Nanobody substitutions against a bacterial helix-turn-helix protein

The surface this nanobody covers is mostly beta strand, bordered by loops and part of a helix. It belongs to a bacterial helix-turn-helix domain-containing protein, of which the sequence shown may be a single domain.

Target sequence: MNMKISQDMKRKFALVNALSKTEKPSLQDLHKATNIPESTIKRQLAALRDEFGMNILFVRESTGERGATGYYMLTDWGILDRSSFLNRYGKL

Starting nanobody: QLQLVESGGGLVQAGGSMRLSCAASGSISNYVMGWHRQAPGKQRELVAAIHRDATSADDSVKGRFTISRDNTKNTVYLQMNSLKVEDTAVYYCARQVNYDGDYDYWGQGTQVTVSS

Predicted structure:
Amino acid sequence: MNMKISQDMKRKFALVNALSKTEKPSLQDLHKATNIPESTIKRQLAALRDEFGMNILFVRESTGERGATGYYMLTDWGILDRSSFLNRYGKL
Amino acid sequence: QLQLVESGGGLVQAGGSMRLSCAASGSISNYVMGWHRQAPGKQRELVAAIHRDATSADDSVKGRFTISRDNTKNTVYLQMNSLKVEDTAVYYCARQVNYDGDYDYWGQGTQVTVSS
Repeated sequence: MNMKISQDMKRKFALVNALSKTEKPSLQDLHKATNIPESTIKRQLAALRDEFGMNILFVRESTGERGATGYYMLTDWGILDRSSFLNRYGKL
Repeated sequence: QLQLVESGGGLVQAGGSMRLSCAASGSISNYVMGWHRQAPGKQRELVAAIHRDATSADDSVKGRFTISRDNTKNTVYLQMNSLKVEDTAVYYCARQVNYDGDYDYWGQGTQVTVSS
């Protein structure tokens, strides 16, 4: 599929792919899957929430310790249809 | 101020089942709710989490424990099956306050003891 989308949108869609395909992905797992810097990932996740109504949450596994250990959950695809998205953009 | 009250703990034989309840005094529908456990001398660890219809569980309990919720009762449940002695702990219900995984409210805990 030869789709023209902005580099910003390619980053967003790569994150959606990683969230849908990785079991309990850490921030580092998302970085490895997308090659997007971790600080940029957090901003892009916020943008996915705002722009597409997606519900993406960080679930903390450890308590009271230095540094958060946890993973992201995509709990609502917002305005995106999962099967249609993965069919068109699942290889980003 | 939200209050979380756990119930349903007790003594159970290995291989048995138990259901824990976490009753909230206010709305929990848009928050991540979690069950954590703390065995003596161990750090408190996440067991399972739920947000809306999405759930996750620690690998050590996956397939044996199921988290669920009843929004009409503001209650979160933990169904524990095939219990092992290693599951012995105080179980706590908690609510995450934000997207970054901070918890703002904890219950007082309910003891689960699994005997061999």

Every structure and binding outcome here is computed, and none has been measured. Residues are numbered sequentially along each chain. Substitutions are always in the nanobody, and each design is compared with the parent sequence, the best so far.

What does T55L + S56F do in CDR2? The starting nanobody has no reliable pose on the target, so its residues have no assignable contacts.

Prediction: Trading these small hydroxyl side chains for larger hydrophobic ones is harmful. The pose stays uncertain, leaving no contacts to explain why.

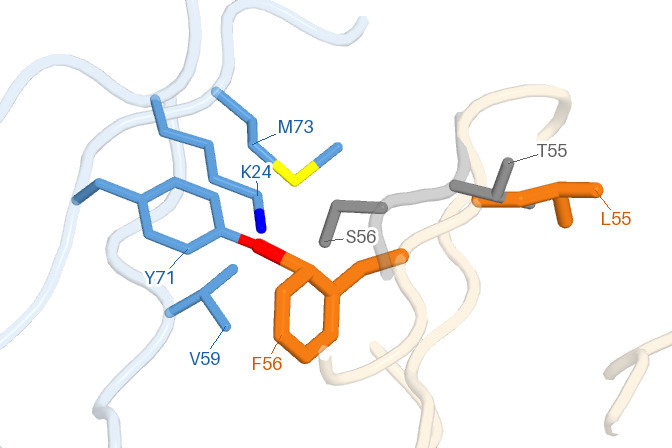
S56F + T55L near target Lys24, Val59, Tyr71 and Met73, with old side chains gray, new ones orange and target residues blue. Only one of the repeated predictions is pictured each time, with dashes for its possible hydrogen bonds; the text counts only contacts that most of the models share.

How does the starting sequence respond to A54R + D100E, which adds a positive charge to CDR2 and lengthens an acid in CDR3?

Prediction: The pair is harmless but brings no gain or settled pose, and it is not kept.

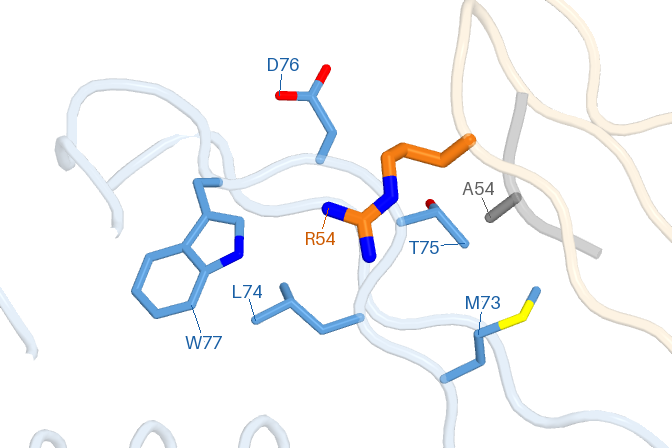
A54R beside target Met73, Thr75 and Asp76.

What about A54F + T55I + S56Y + D100W, adding bulk to both loops?

Prediction: This design fares worse. The added nonpolar surface yields no dependable pose, and the cause cannot be traced.

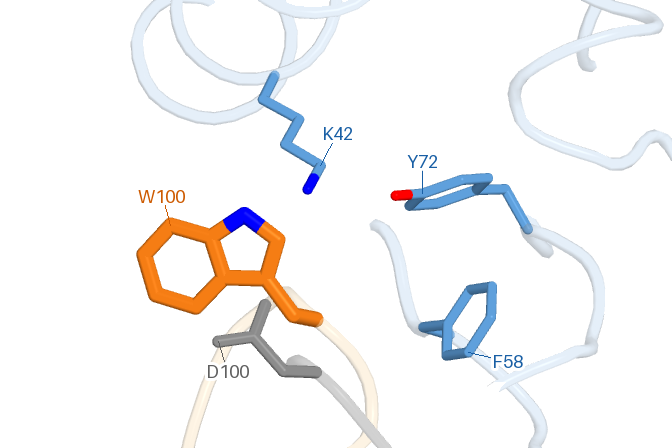
D100W with target Lys42, Phe58 and Tyr72.

What follows from A54L + Y103E, a larger aliphatic residue in CDR2 and an acid replacing a CDR3 ring?

Prediction: The combination is harmful, for reasons the still unresolved interface cannot show.

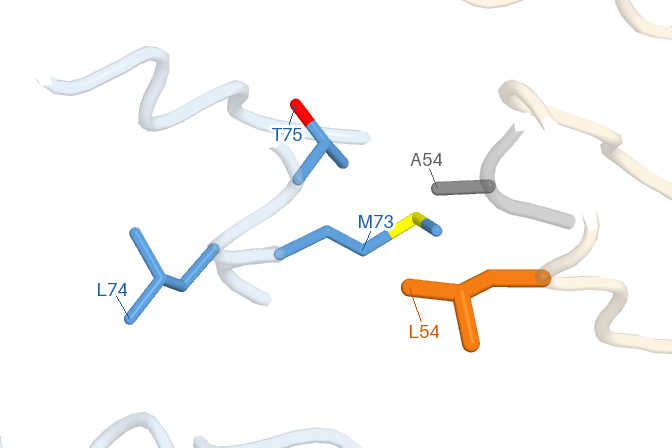
A54L near target Met73, Leu74 and Thr75.

How does S56H + Y99H fare, placing a histidine in both CDR2 and CDR3?

Prediction: It is harmful, again without trustworthy contacts to interpret. The starting nanobody remains the parent sequence.

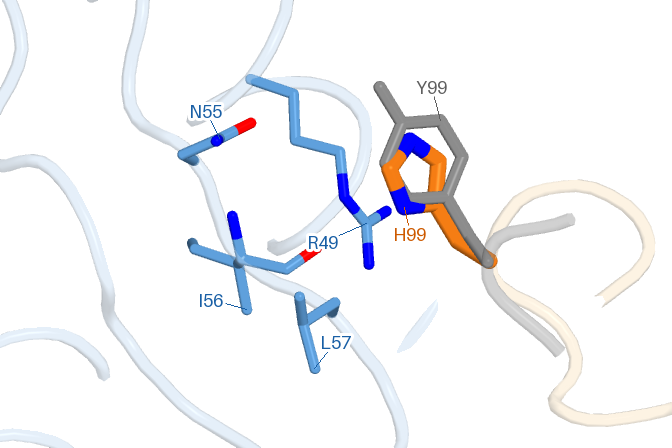
Y99H beside target Arg49, Asn55, Ile56 and Leu57.

What happens with A49V + V97G, which enlarges a CDR2 side chain and removes one from CDR3?

Prediction: The pair is helpful and is carried forward. A defined pose appears, with Val49 resting against target Val59, while Gly97 has no consistent partner. Valine may improve the hydrophobic fit, or glycine may let CDR3 bend into place; their effects cannot be separated.

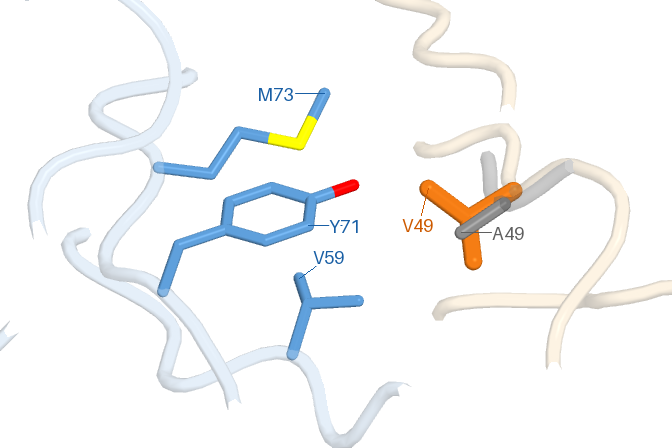
A49V with target Val59, Tyr71 and Met73.

What comes of A57Y + Q96R? In CDR2, the backbone of Ala57 hydrogen-bonds to target Lys24, and in CDR3, Gln96 bonds to the backbone of target Phe58.

Prediction: The change is harmful, and the pose becomes uncertain. A backbone bond can survive a new side chain, so suspicion falls more on Arg96, which is longer than glutamine and lacks its hydrogen-bond acceptor.

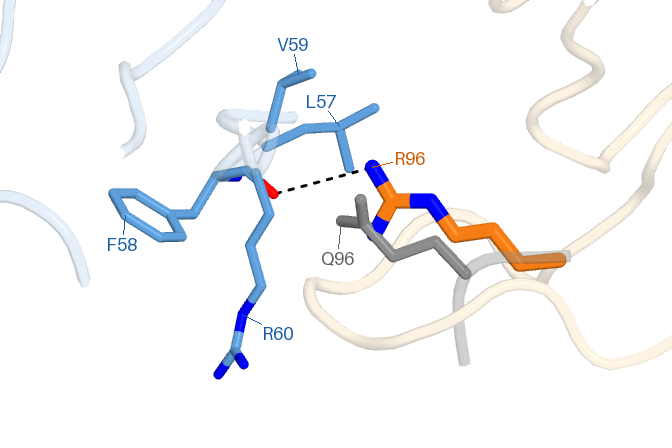
Q96R alongside target Phe58, Val59 and Arg60.

How does CDR2 take V49M + D58Y? Val49 sits against target Val59, and Asp58 only grazes target Lys24.

Prediction: This is very harmful, leaving no credible binding position. Methionine may be too long for the space beside Val59, although the new tyrosine could also interfere.

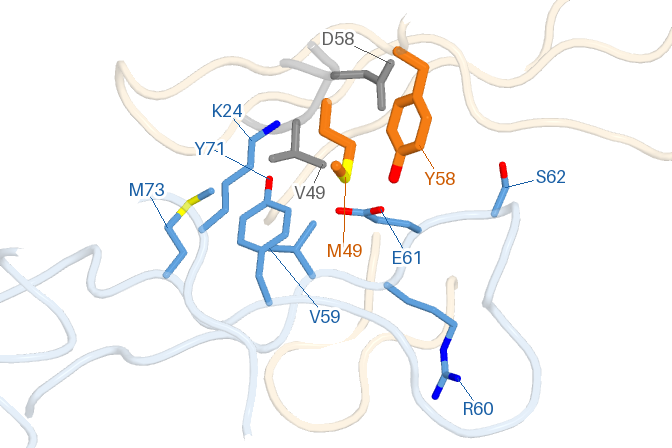
V49M + D58Y near target Lys24, Val59 and Tyr71.

What is the effect of V32I + H51W? Val32 in CDR1 touches target Leu57. His51 in CDR2 lies against target Leu57 and Thr75, hydrogen-bonding to the latter.

Prediction: The pair is very helpful and gives the new parent sequence. Ile32 stays on Leu57, and Trp51 covers target Asn55 and Leu57. The Thr75 bond disappears, as does a salt bridge from binder Arg52 to target Asp76. Fuller burial of Leu57 by the larger side chains plausibly outweighs those losses.

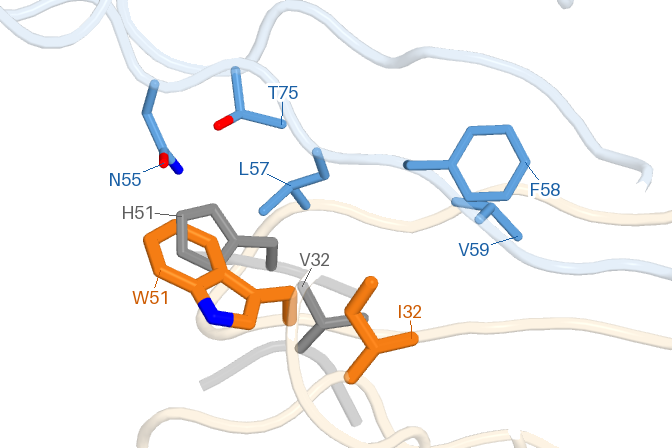
H51W + V32I with target Asn55, Leu57, Val59 and Thr75.

Where does A54R + Y99L lead? Ala54 in CDR2 leans on target Thr75, and Tyr99 in CDR3 brushes target Ile56.

Prediction: It is strongly harmful. Arg54 keeps the Thr75 contact and bonds to its backbone, and Leu99 meets target Arg49. However, binder Ser56 loses its packing against target Tyr71, and binder Asp59 its salt bridge to target Lys24. The local gains may come at the expense of the wider fit.

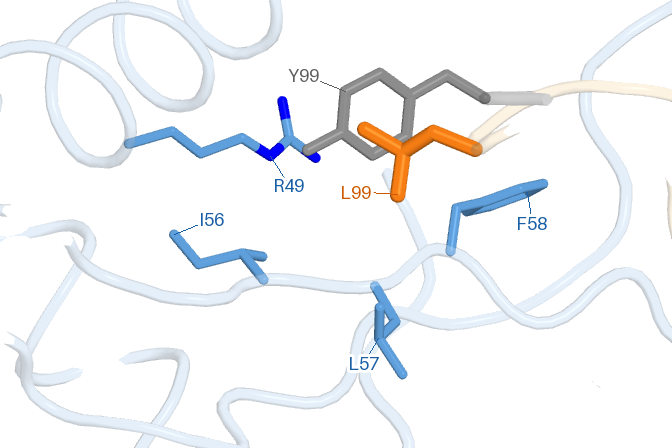
Y99L beside target Arg49, Ile56 and Leu57.

What about V49H + T55I + D100Y + D102V? In CDR2, Val49 contacts target Val59 and Thr55 skims target Met73. In CDR3, both aspartates hold target Arg60, Asp100 through its backbone and Asp102 by packing and a salt bridge.

Prediction: The set does great harm, and no stable pose emerges. Removing two acids near an arginine and putting a polar ring against a valine are both plausible causes.

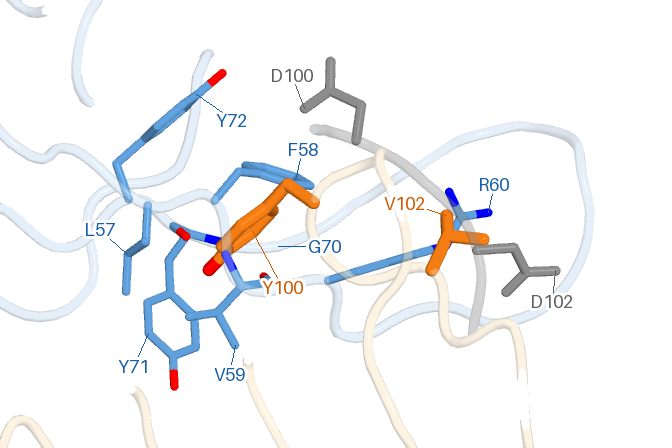
D100Y + D102V laid onto the parent's pose, near target Phe58, Arg60 and Tyr72.

How does V49A + Y99R + D102E + Y103K compare? Val49 meets target Val59, Tyr99 brushes target Ile56, and Asp102 pairs with target Arg60. Tyr103 lies against target Arg60 and Thr63 and bonds to the Arg60 backbone.

Prediction: The set is harmless, about level with the parent sequence, which stays. The pose shifts: Ala49 only skims target Val59 and Tyr71, the new CDR3 residues find no lasting partners, and binder Asp100 loses its Arg60 bond. In apparent compensation, binder Asp104 forms a salt bridge with Arg60 and binder Leu46 settles on Tyr71.

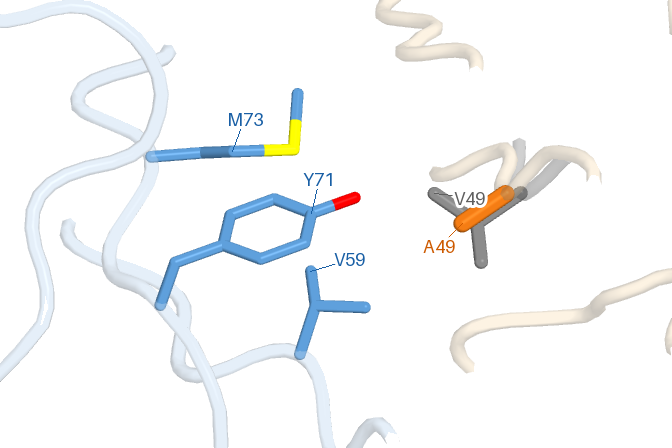
V49A with target Val59, Tyr71 and Met73.

What does S56Y + D102Y bring? Ser56 nestles against target Tyr71 and Met73, hydrogen-bonding to Tyr71, while Asp102 pairs with target Arg60.

Prediction: The two tyrosines are very harmful together, and the nanobody can no longer be placed reliably. A rigid ring may crowd position 56, and the other removes a charge complementary to Arg60.

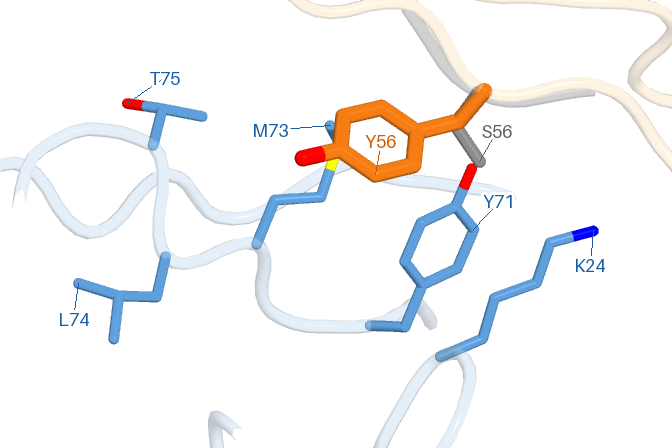
S56Y laid onto the parent's pose, beside target Lys24, Tyr71 and Met73.

What results from W51Y + Y103K? Trp51 covers target Asn55 and Leu57, and Tyr103 engages target Arg60 and Thr63.

Prediction: The pair is harmful. Tyr51 bonds to Asn55 and touches Leu57 and target Thr75, but Lys103 holds nothing steadily. Binder Leu46 and Asn98 gain backbone bonds to target Glu61 and Phe58, respectively, while binder Ala54 and Ser56 lose packing. Since Lys103 is tolerated in an earlier design, the cost may depend on whether other contacts compensate.

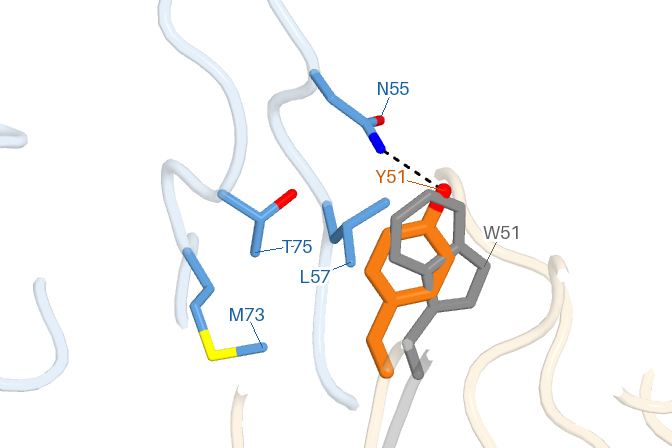
W51Y near target Asn55, Leu57 and Thr75.

How does A54E + T55M + Q96L + G101K perform? Ala54 rests on target Thr75, and Thr55 and Gly101 lightly touch target Met73 and Arg60, respectively. Gln96 bonds to the target backbone at Phe58 and Arg60.

Prediction: It is severely harmful, with no dependable pose. Leucine cannot make the side-chain hydrogen bonds of glutamine, and Lys101 may repel Arg60, but neither effect is isolated.

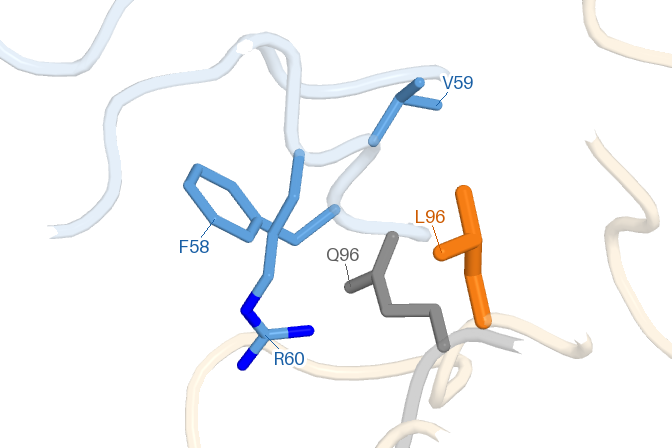
Q96L beside target Phe58, Val59 and Arg60.

What happens under I32R + T55A + S56V + Y103F? Ile32 contacts target Leu57, Thr55 skims target Met73, and Ser56 and Tyr103 hydrogen-bond to target Tyr71 and Arg60, respectively.

Prediction: The harm is large and the pose unresolved. Likely contributors are a charge placed against hydrophobic Leu57 and the removal of hydrogen-bonding hydroxyls.

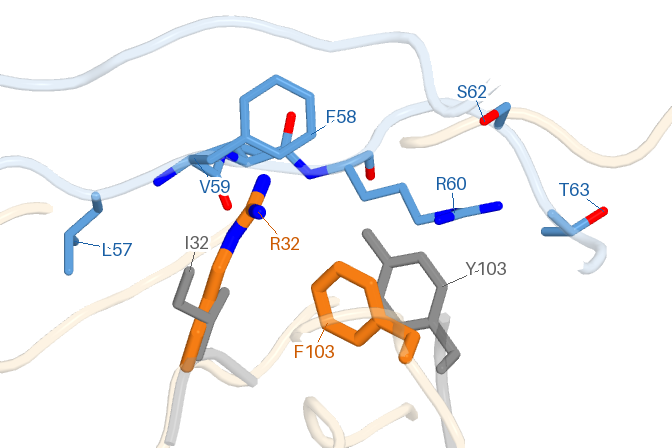
I32R + Y103F laid onto the parent's pose, near target Leu57, Arg60 and Thr63.

What of W51L + D102H, where Trp51 covers target Asn55 and Leu57 and Asp102 pairs with target Arg60?

Prediction: This pair is very harmful and leaves the interface undefined. Leucine probably covers less than an aromatic ring, and histidine lacks the negative charge that suits Arg60.

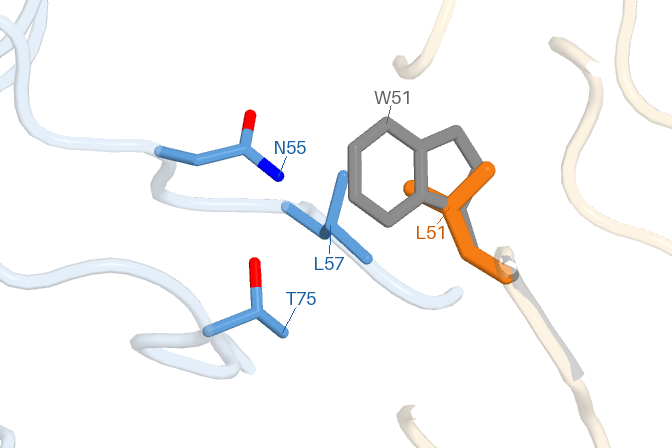
W51L laid onto the parent's pose, with target Asn55, Leu57 and Thr75.

How does I32F + T55S + D58S + D100N turn out? Ile32 sits on target Leu57, Thr55 and Asp58 graze target Met73 and Lys24, and the Asp100 backbone bonds to target Arg60.

Prediction: Together they are strongly harmful, and no convincing pose remains. Phenylalanine may be too bulky at position 32, and losing two acids near basic target residues could add to the cost.

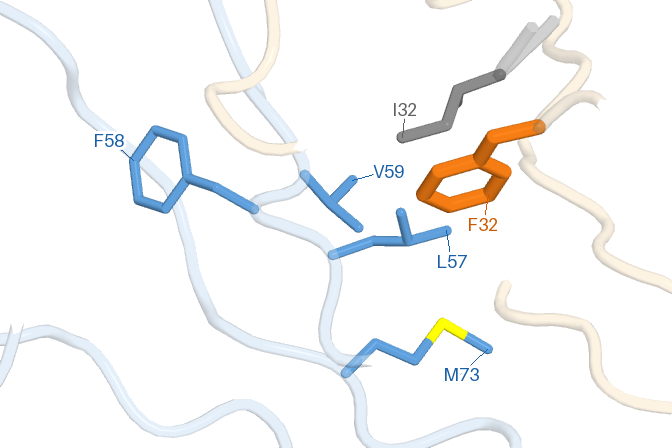
I32F near target Leu57, Val59 and Met73.

What does W51Y + S56R + A57Y + D100E do? Trp51 covers target Asn55 and Leu57, and Ser56 meets target Tyr71 and Met73. The backbones of Ala57 and Asp100 bond to target Lys24 and Arg60, respectively.

Prediction: The set is helpful and is kept. Tyr51 hydrogen-bonds to Asn55 and lies on Leu57 and target Thr75. Arg56 stretches along Tyr71 and Met73 to bond with the backbone of target Glu23, and Tyr57 retains the Lys24 bond. Glu100 forms a salt bridge with target Arg49, touches target Phe58 and bonds to target Tyr72. Binder Asn98 gains a backbone bond to Phe58 as Gln96 loses its own bond there, Gly97 bonds to Arg60, and Ala54 leaves Thr75. The longer reach of Arg56 and Glu100 may explain the gain, but context seems to matter, since W51Y, A57Y and D100E each appear in designs that bring no improvement.

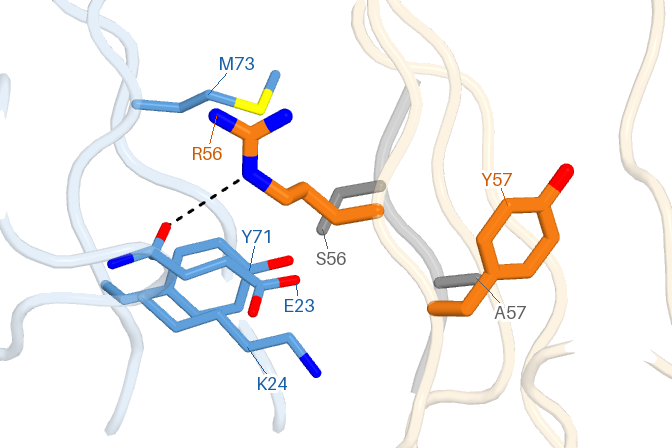
S56R + A57Y with target Glu23, Lys24, Tyr71 and Met73.

This design is the best overall, carrying V32I + A49V + H51Y + S56R + A57Y + V97G + D100E. It is predicted to be far better than the start, with moderate confidence in its interface.

Final sequence: QLQLVESGGGLVQAGGSMRLSCAASGSISNYIMGWHRQAPGKQRELVAVIYRDATRYDDSVKGRFTISRDNTKNTVYLQMNSLKVEDTAVYYCARQGNYEGDYDYWGQGTQVTVSS

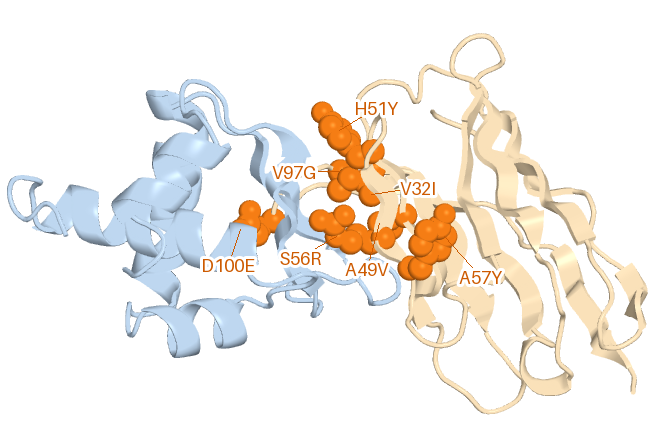
The final complex, with the target pale blue, the nanobody pale orange and side chains that differ from the start as orange spheres.

The predictions favor a binder that covers target Leu57 and Val59 with well-sized nonpolar groups: isoleucine at 32, a compact residue such as valine at 49, and tyrosine or tryptophan at 51. They favor a CDR3 that hydrogen-bonds along target Phe58 and Arg60, using Gln96 and the backbone of residues 97 to 99, with an acid at 102 or 104 to pair with Arg60. At the edges, the best model uses long charged side chains, Arg56 reaching target Glu23 and Glu100 reaching target Arg49.

The predictions argue against arginine or phenylalanine at 32, larger residues at 49, rings at 56, replacing Gln96 and removing the acid at 102. Each of these is tested only alongside other substitutions, so these warnings are inferences from combinations.